The target is a MerR family transcriptional regulator from Microbacteriaceae, possibly just one domain of it: MTTLTPSQAAESLGVSAETLRYWERADILSPVGRDAGGRRVYTDGDLESIDVIKCLRETAMPIRTVREFVELARLGVGTELARLQMLRAHRERVLEDLRRQQDALEHIEHKIAHYEQITGWPR

The starting binder is a nanobody, numbered sequentially along its chain: QVQLQESGGGTVQPGGSLKLSCSAAPEIAIRINVAGWFRQAPGQEREFVAGIYRFYSGTYYADSVKGRFTISRDNAMNAVYLQMNSVKAEDTAVYYCAAGKSSSSRLRESNVDYWGQGTQVTVSS

Co-folded model of the target and the binder:
């Protein structure tokens, strides 16, 4: 079984070692193993968990929702429907945020057109 | 410096099969979380062919190759393969191995972090 140091895990997944320690302290990431010197070691299973947490956070999923999701995943069989429902609910949030950004872009484009007319740029 | 190395290119008859391989240099393999293949025919833009994730079982394909090509990887994520079956003349191209650091989205030319040098596949009767 291959294990990684904190710096290797951070390099592998593009997440700082400080963030990994924070996720462990906040009970988002299950406690990882330690070597004989007491230093953290990360298994492939840990890396997969970190990848899930990172990807969910990149969708702007609230940290407490991510914690709840990974707790259900850790419990395993029988929690799949609950996890699906959480993802579906978050999808609706992401879609609403997308709509808001599209509206914001339309507003900015209108402003740009106005100032292009006034200044004569780019024409 | 070559960071990804393709092999297995060559000439194949229409309807035949060919298997492409890609290996990653050890110093970048630890960072690869999504990998796949692109291809470029003469006079054409490079196009996506197939992709695979490090931690998912999921694969995805361009519509033009779906059902004919299969992407796979070994357990160690050190190598990525493209099995090309039922090949057609339009599959003639240089095939590039590609890899990304982030698994947050599907592989696209704009988010590729590492490219191979390319291997020629020629489909001729």
């Amino acid at each position: 079984m291959t294990t990684l140091t904190p710096s290797q895990a951070a390099e592998s997944l593009g997440v700082s070692a400080e963030t990994l320690r924070y996720w462990e302290r906040a009970d988002i990431l299950s406690p990882v193993g330690r070597d004989a010197g007491g230093r953290r070691v990360y298994t492939d299973g840990d890396l997969e968990s970190i990848d899930v947490i990172k990807c969910l956070r990149e969708t702007a999923m609230p940290i407490r929702t991510v914690r709840e999701f990974v707790e259900l995943a850790r419990l395993g069989v029988g929690t799949e429907l609950a996890r699906l429902q959480m993802l579906r609910a978050h999808r609706e949030r992401v879609l609403e945020d997308l709509r808001r950004q599209q509206d914001a872009l339309e507003h900015i484009e209108h402003k740009i057109a106005h100032y292009e007319q006034i200044t004569g740029w780019p024409r | 410096q070559v960071q990804l190395q393709e092999s297995g290119g060559g000439t194949v008859q229409p309807g035949g099969s060919l298997k492409l391989s890609c290996s990653a240099a050890p110093e970048i393999a630890i960072r690869i979380n999504v990998a796949g293949w692109f291809r470029q025919a003469p006079g054409q833009e490079r196009e996506f062919v197939a992709g695979i994730y490090r931690f998912y079982s999921g694969t995805y394909y361009a519509d033009s190759v779906k059902g004919r090509f299969t992407i796979s990887r070994d357990n160690a994520m050190n190598a990525v393969y493209l099995q090309m079956n039922s090949v057609k003349a339009e599959d003639t191209a240089v095939y590039y191995c590609a890899a990304g650091k982030s698994s947050s989205s599907r592989l696209r030319e704009s988010n590729v972090d590492y490219w191979g040098q390319g291997t020629q596949v020629t489909v001729s009767s």

The target's site comprises helical residues Q8, E11, S12, L13, D44, L47, E48, D51, K54, C55 and E58, and loop residues T2, L4 and G14. All structures and binding effects here are computed, with none measured.

Initially, the binder's CDR1 meets target Q8, E11 and S12 through I30, while R31 forms a salt bridge with E11 and N33 hydrogen-bonds to the S12 backbone. In CDR2, R54 hydrogen-bonds to target S12, and F55 rests against L47, E48 and D51. In CDR3, S103 and S104 hydrogen-bond to target D51 and E58, respectively. Every edit changes the binder, and each variant is compared with the working design, the best so far.

Would R31->K/R54->G make a stronger or a weaker candidate for binding the target? Much weaker, the prediction says. No reliable pose emerges. Lysine keeps the charge that pairs with target E11, while glycine removes the side chain that bonds to S12, but their effects cannot be separated here.

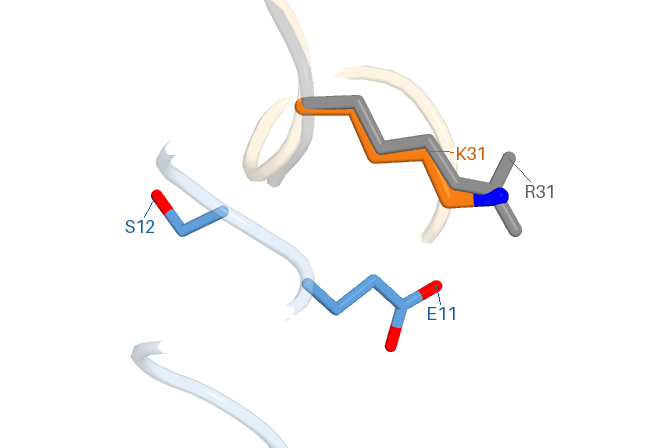
R31->K near target E11 and S12, overlaid on the earlier pose, with the old side chain gray, the new one orange and target residues blue. Dashes in these pictures mark polar contacts in a single prediction; a bond that most other predictions lack is treated as absent in the text.

Does A29->V/N33->P/Y56->R/K101->R reduce binding? No, it is predicted to increase it, and this becomes the working design. V29 gains contact with target Q8, and P33 trades a hydrogen bond for nonpolar packing on L13. R101, unlike the lysine, lies along target S12, L13 and G14 and makes a backbone hydrogen bond with K54. R56, like the tyrosine, has no steady partner.

The pose also shifts. Binder I30 leaves Q8 and S12, while R31 moves from E11 to pack on L4 and L47, pair with D44 and make a backbone hydrogen bond with S12. No single edit can take the credit.

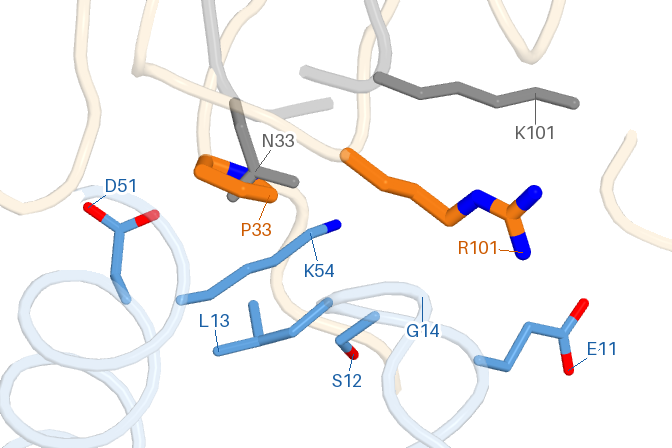
K101->R and N33->P with target E11, S12, L13, G14, D51 and K54.

Can you tell me whether V29->H/R31->V/P33->N/F55->D improves or worsens binding? It worsens predicted binding greatly, leaving no dependable pose. All four positions touch the target in the working design. Valine cannot supply R31's salt bridge, and aspartate puts negative charge where F55 meets target E48 and D51, so either could contribute.

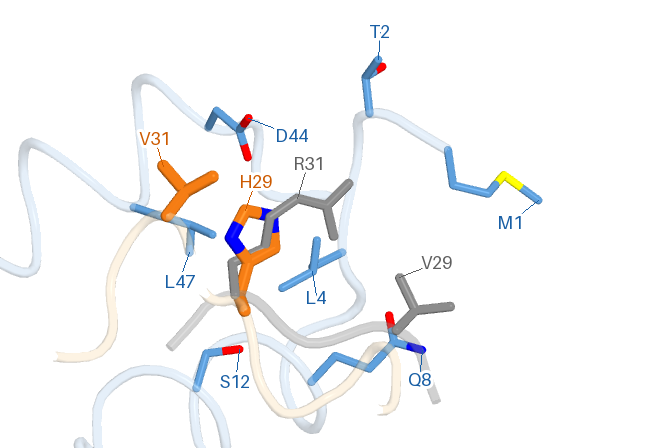
R31->V and V29->H overlaid on the earlier pose, near target L4, Q8, S12, D44 and L47.

Would R31->L/S102->A/S104->K/Y114->L be a stronger or a weaker candidate? Far weaker in the model, which cannot place it convincingly. Leucine offers no charge for target D44, and both serines that hydrogen-bond to target E58 are gone, plausibly too much polar contact to lose at once. Y114, in CDR3, only grazes target E11 in the working design.

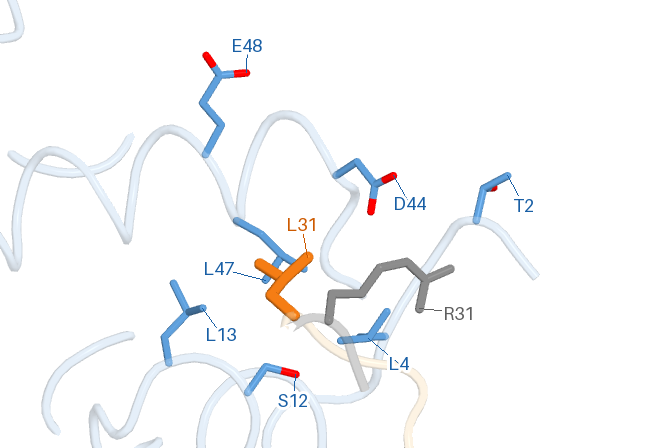
R31->L overlaid on the earlier pose, near target L4, S12, D44 and L47.

Does R31->W/I32->V/P33->F/S103->H reduce binding? Yes, predicted binding falls sharply and the pose is unresolved. Bulky rings replace the arginine paired with target D44, the proline against L13 and the serine bonded to D51. Crowding and lost polar contacts are both plausible causes. I32 has only a marginal contact with target S12 to lose.

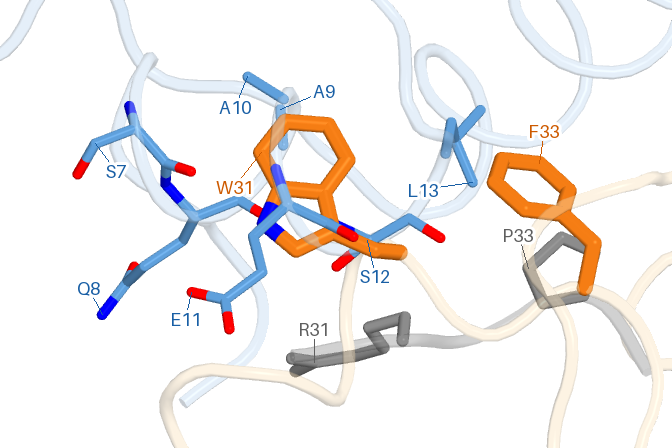
R31->W and P33->F overlaid on the earlier pose, near target Q8, E11, S12 and L13.

Is binding improved or worsened by S102->T/S104->L? Greatly worsened, by prediction. Neither new residue holds a steady contact, so both hydrogen bonds to target E58 and the packing on C55 disappear. Threonine keeps a hydroxyl, but that does not preserve the bond here. Contacts rearrange elsewhere: binder R56 gains a salt bridge with target D51, while R31, F55 and R101 each lose some packing.

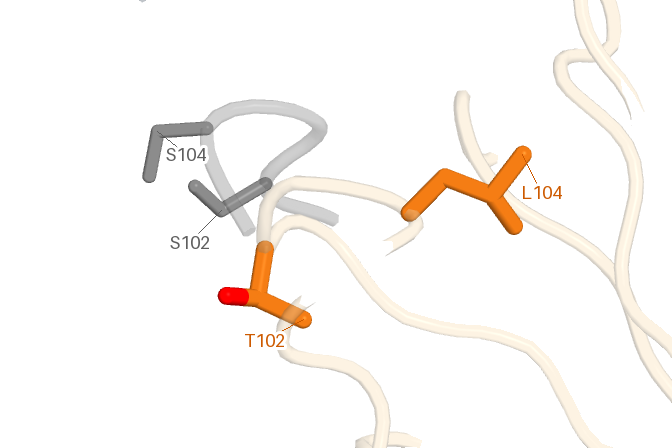
S104->L and S102->T, with the old binder laid onto the new pose and no target residue close enough to draw.

Would R31->S/P33->T give a stronger or a weaker candidate? A much weaker one is predicted, with no trustworthy pose. Serine lacks the length and charge with which R31 spans target L4, L47 and D44. Threonine gives up the rigid ring against L13, and may also loosen CDR1.

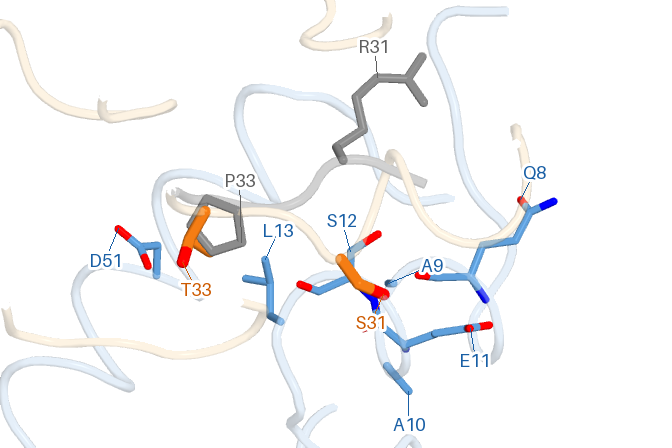
R31->S and P33->T overlaid on the earlier pose, near target Q8, E11, S12, L13 and D51.

Does G100->R reduce binding? No, modelled binding increases, and the edit joins the working design. Glycine has no steady contact at this CDR3 position, and arginine only brushes target E58. Other residues gain more: binder P33 packs on D51, S102 packs on K54, and S103 adds a backbone hydrogen bond with D51. Replacing flexible glycine may steady the loop, and positive charge may suit this acidic surface.

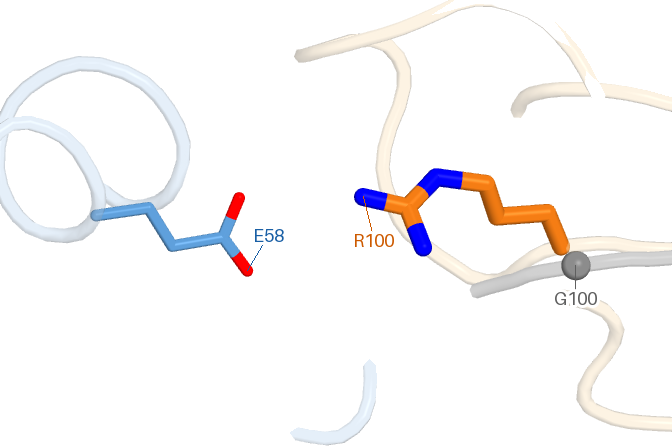
G100->R beside target E58.

Can you tell me whether V29->A/R101->L/S102->T/Y114->P helps or harms binding? It harms predicted binding severely, and no credible pose remains. The edits disturb contacts with target Q8, the stretch from S12 to G14, K54 and E58. Proline also cannot reproduce the two hydrogen bonds that binder Y114 now makes with target E11. The blame could lie with any of them.

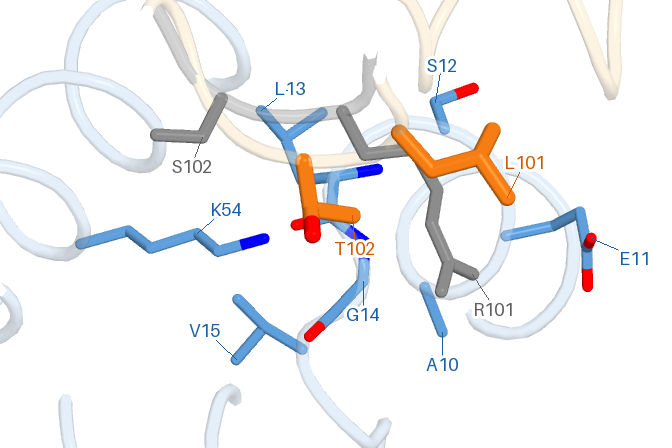
S102->T and R101->L overlaid on the earlier pose, near target E11, S12, L13, G14 and K54.

Would P33->R be a stronger or a weaker candidate? Far weaker, the calculation suggests, with no settled pose. This lone edit isolates the proline, which sits against target L13 and D51. Arginine might seem a good partner for D51, but the position apparently needs proline's compact shape or its restraint on the backbone.

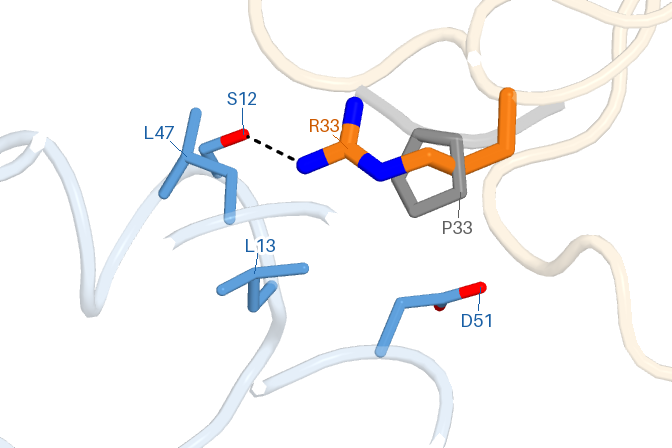
P33->R with target S12, L13, L47 and D51.

Does I32->V/R54->K/S104->H/Y114->H reduce binding? Yes, by a wide predicted margin. H104 packs on target C55, E58 and T59 but lacks serine's hydrogen bond. Binder K54 loses the salt bridge R54 makes with target D44, H114 loses both bonds to E11, and R31 releases the T2 backbone. V32 skims target S12 as isoleucine does. The added packing apparently cannot offset the losses.

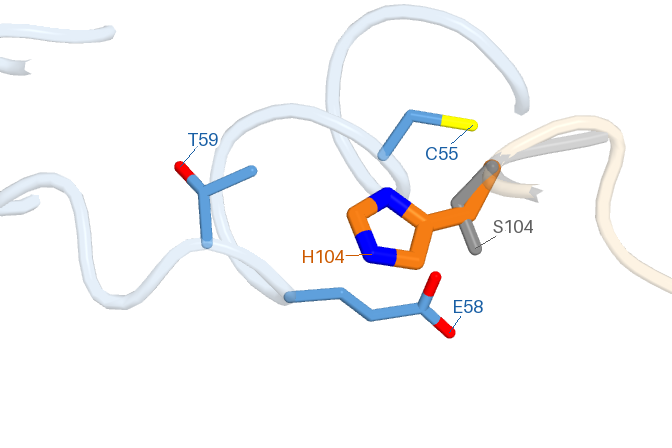
S104->H with target C55, E58 and T59.

Does R31->K/S104->G improve or worsen binding? It improves it in the prediction, and both edits enter the working design. K31 keeps the salt bridge with target D44, the hydrogen bonds with T2 and S12, and the packing on L4 and L47, while adding packing on T2. Lysine thus fits this pose, although it appeared in an earlier weak variant alongside R54->G.

G104 gives up the bond to target E58 and only brushes C55, and binder R54 loses its salt bridge with D44, so both bonds appear dispensable. Glycine may let CDR3 sit more comfortably, but the contacts do not fully explain the gain.

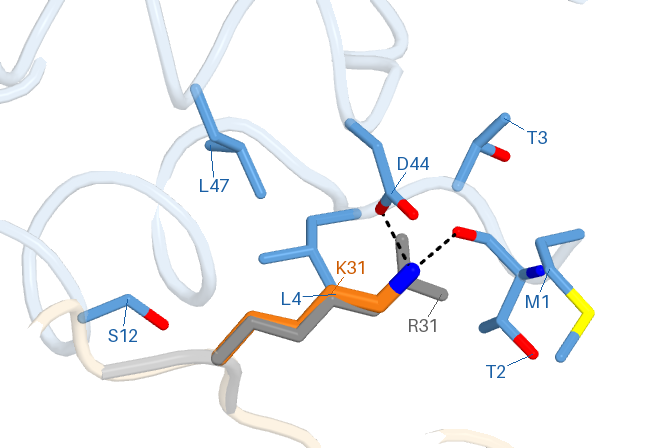
R31->K with target M1, T2, T3, L4, S12, D44 and L47.

Would I30->S/I32->V/G104->T/Y114->M be a stronger or a weaker candidate? Much weaker, according to the model. T104 restores a hydrogen bond to target E58, binder R54 regains D44, R101 bonds to the E11 backbone, and V32 changes little. However, S30 and M114 both lose hold of target E11, suggesting that isoleucine's packing and tyrosine's hydrogen bonds outweigh those gains.

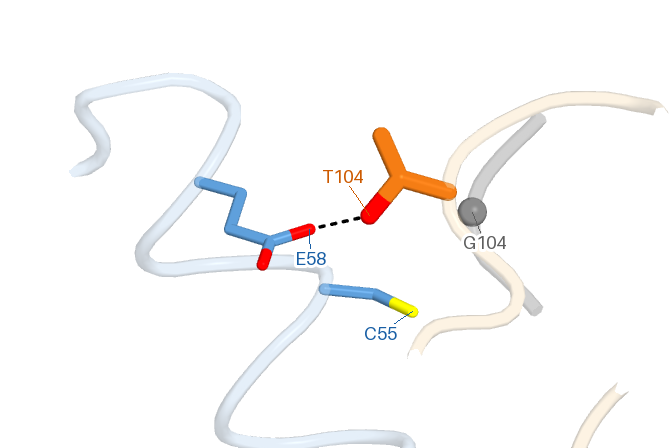
G104->T with target C55 and E58.

Does I32->T/P33->E/S102->D/Y114->F reduce binding? Yes, the predicted drop is steep, and the pose becomes uncertain. The new carboxylates occupy positions facing target D51 and E58, where repulsion is likely. The proline ring is also lost, as is the tyrosine hydroxyl near target E11, so charge need not be the whole explanation.

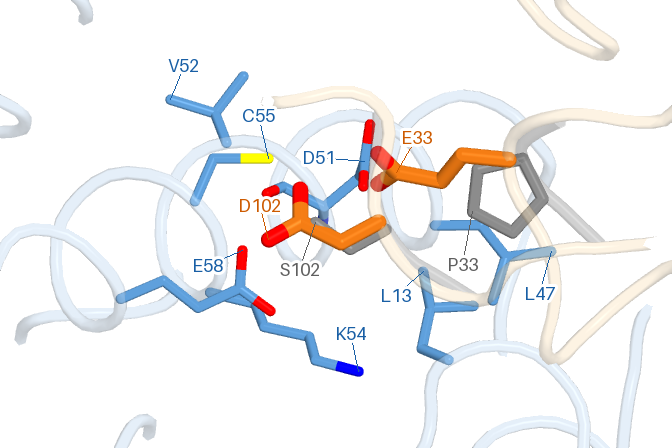
P33->E and S102->D overlaid on the earlier pose, near target L13, D51, K54 and E58.

Can you tell me whether F55->L/S102->T/S103->D/G104->L improves or worsens binding? It worsens computed binding greatly, with no convincing pose. Aspartate replaces a hydrogen-bond donor to target D51 with a like charge. Positions 102 and 104 grow bulkier beside target E58 and C55, and the ring against L47 and E48 is removed. Any of these could unseat the binder.

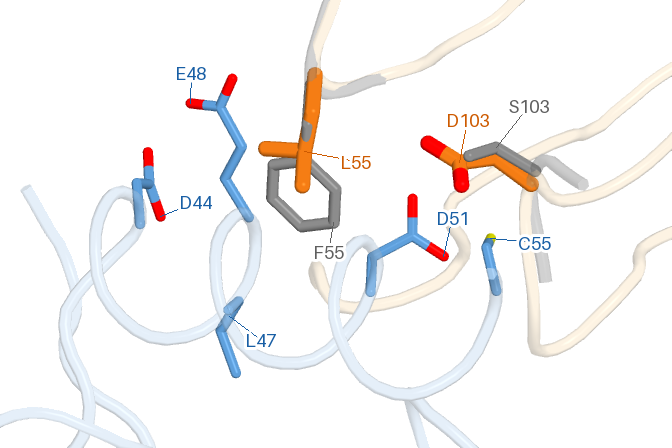
F55->L and S103->D overlaid on the earlier pose, near target L47, E48, D51 and C55.

Would F55->Q/Y114->H be a stronger or a weaker candidate? Weaker, by prediction, though less drastically. Polar Q55 abandons phenylalanine's packing on target L47 and E48 and merely grazes D44. H114 loses both hydrogen bonds to target E11, perhaps because it lacks tyrosine's reach. Binder I32 packs more closely on S12, evidently without making up the difference.

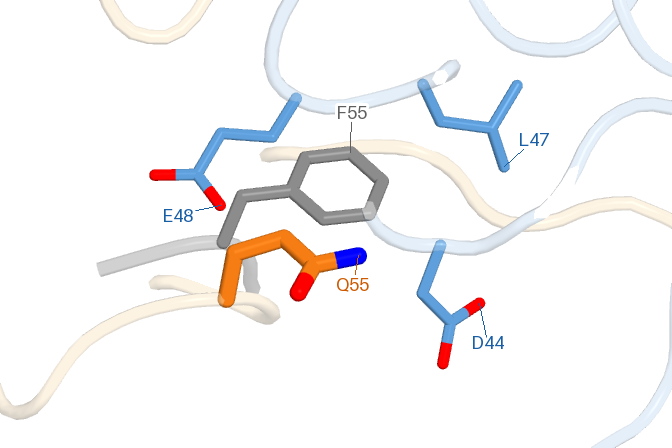
F55->Q with target D44, L47 and E48.

Does F55->L/R101->K reduce binding? Yes, the modelled loss is large, conservative as both edits look. L55 keeps target L47 but loses E48. K101 still lies along target S12, L13 and G14 but lacks the backbone hydrogen bond with K54. Binder V29 and I30 also slip off Q8 and E11, suggesting that these side chains help seat the wider interface.

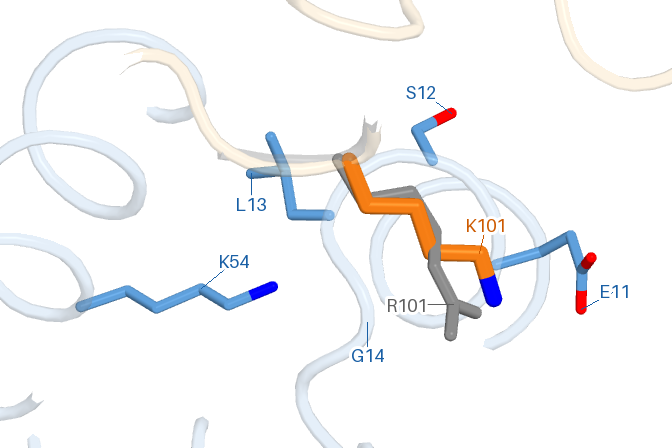
R101->K with target E11, S12, L13, G14 and K54.

Is binding improved or worsened by I32->M/R101->S/S102->Y/Y114->F? Greatly worsened, the prediction indicates. M32 packs on target S12, and Y102 spreads over K54, C55 and E58 but loses serine's hydrogen bond. S101 retains only L13, F114 loses both bonds to E11, and binder S103 loses its backbone bond with D51. Extra bulk again seems a poor exchange for well-placed polar contacts.

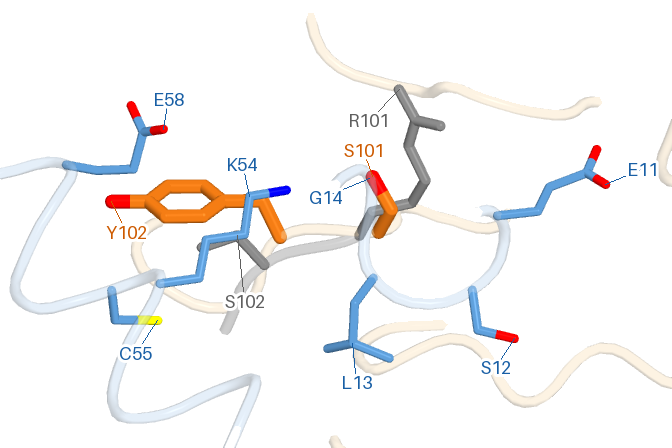
R101->S and S102->Y with target E11, S12, L13, G14, K54, C55 and E58.

The best design overall carries A29->V/R31->K/N33->P/Y56->R/G100->R/K101->R/S104->G. It has a confidently modelled interface and is predicted to bind far better than the start: QVQLQESGGGTVQPGGSLKLSCSAAPEIVIKIPVAGWFRQAPGQEREFVAGIYRFRSGTYYADSVKGRFTISRDNAMNAVYLQMNSVKAEDTAVYYCAARRSSGSRLRESNVDYWGQGTQVTVSS

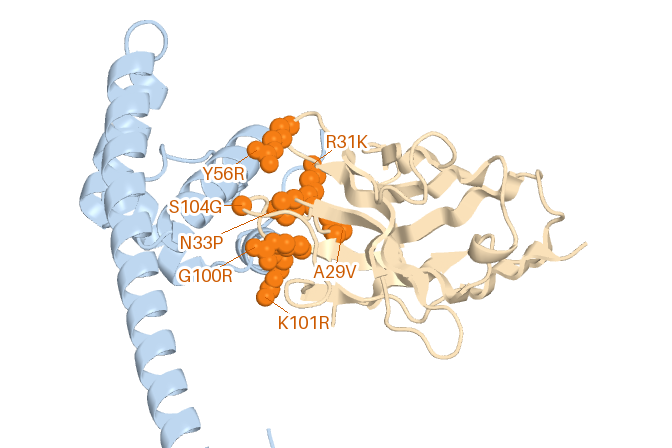
The final complex, with the target pale blue, the binder pale orange and side chains that differ from the start as orange spheres.

What does this target want from a binder? In CDR1, the predictions favor a long, positive side chain at 31 that lies across target L4 and L47 and pairs with D44, plus proline at 33 against L13 and D51. Binder V29 and I30, helped by framework V2, supply nonpolar packing on target Q8 and E11. In CDR2, phenylalanine at 55 covers target L47 and E48.

In CDR3, they favor arginine at 100 near target E58 and at 101 along S12 to G14, serines at 102 and 103 bonding to E58 and D51, glycine at 104, and tyrosine at 114 bonding to E11.

They disfavor removing the charge at 31, replacing P33, placing acids opposite the target's acids, and enlarging positions 102 to 104, even when that adds contacts. Only the preferences for R100 over glycine and P33 over arginine rest on single edits, so the others are inferences from combined changes.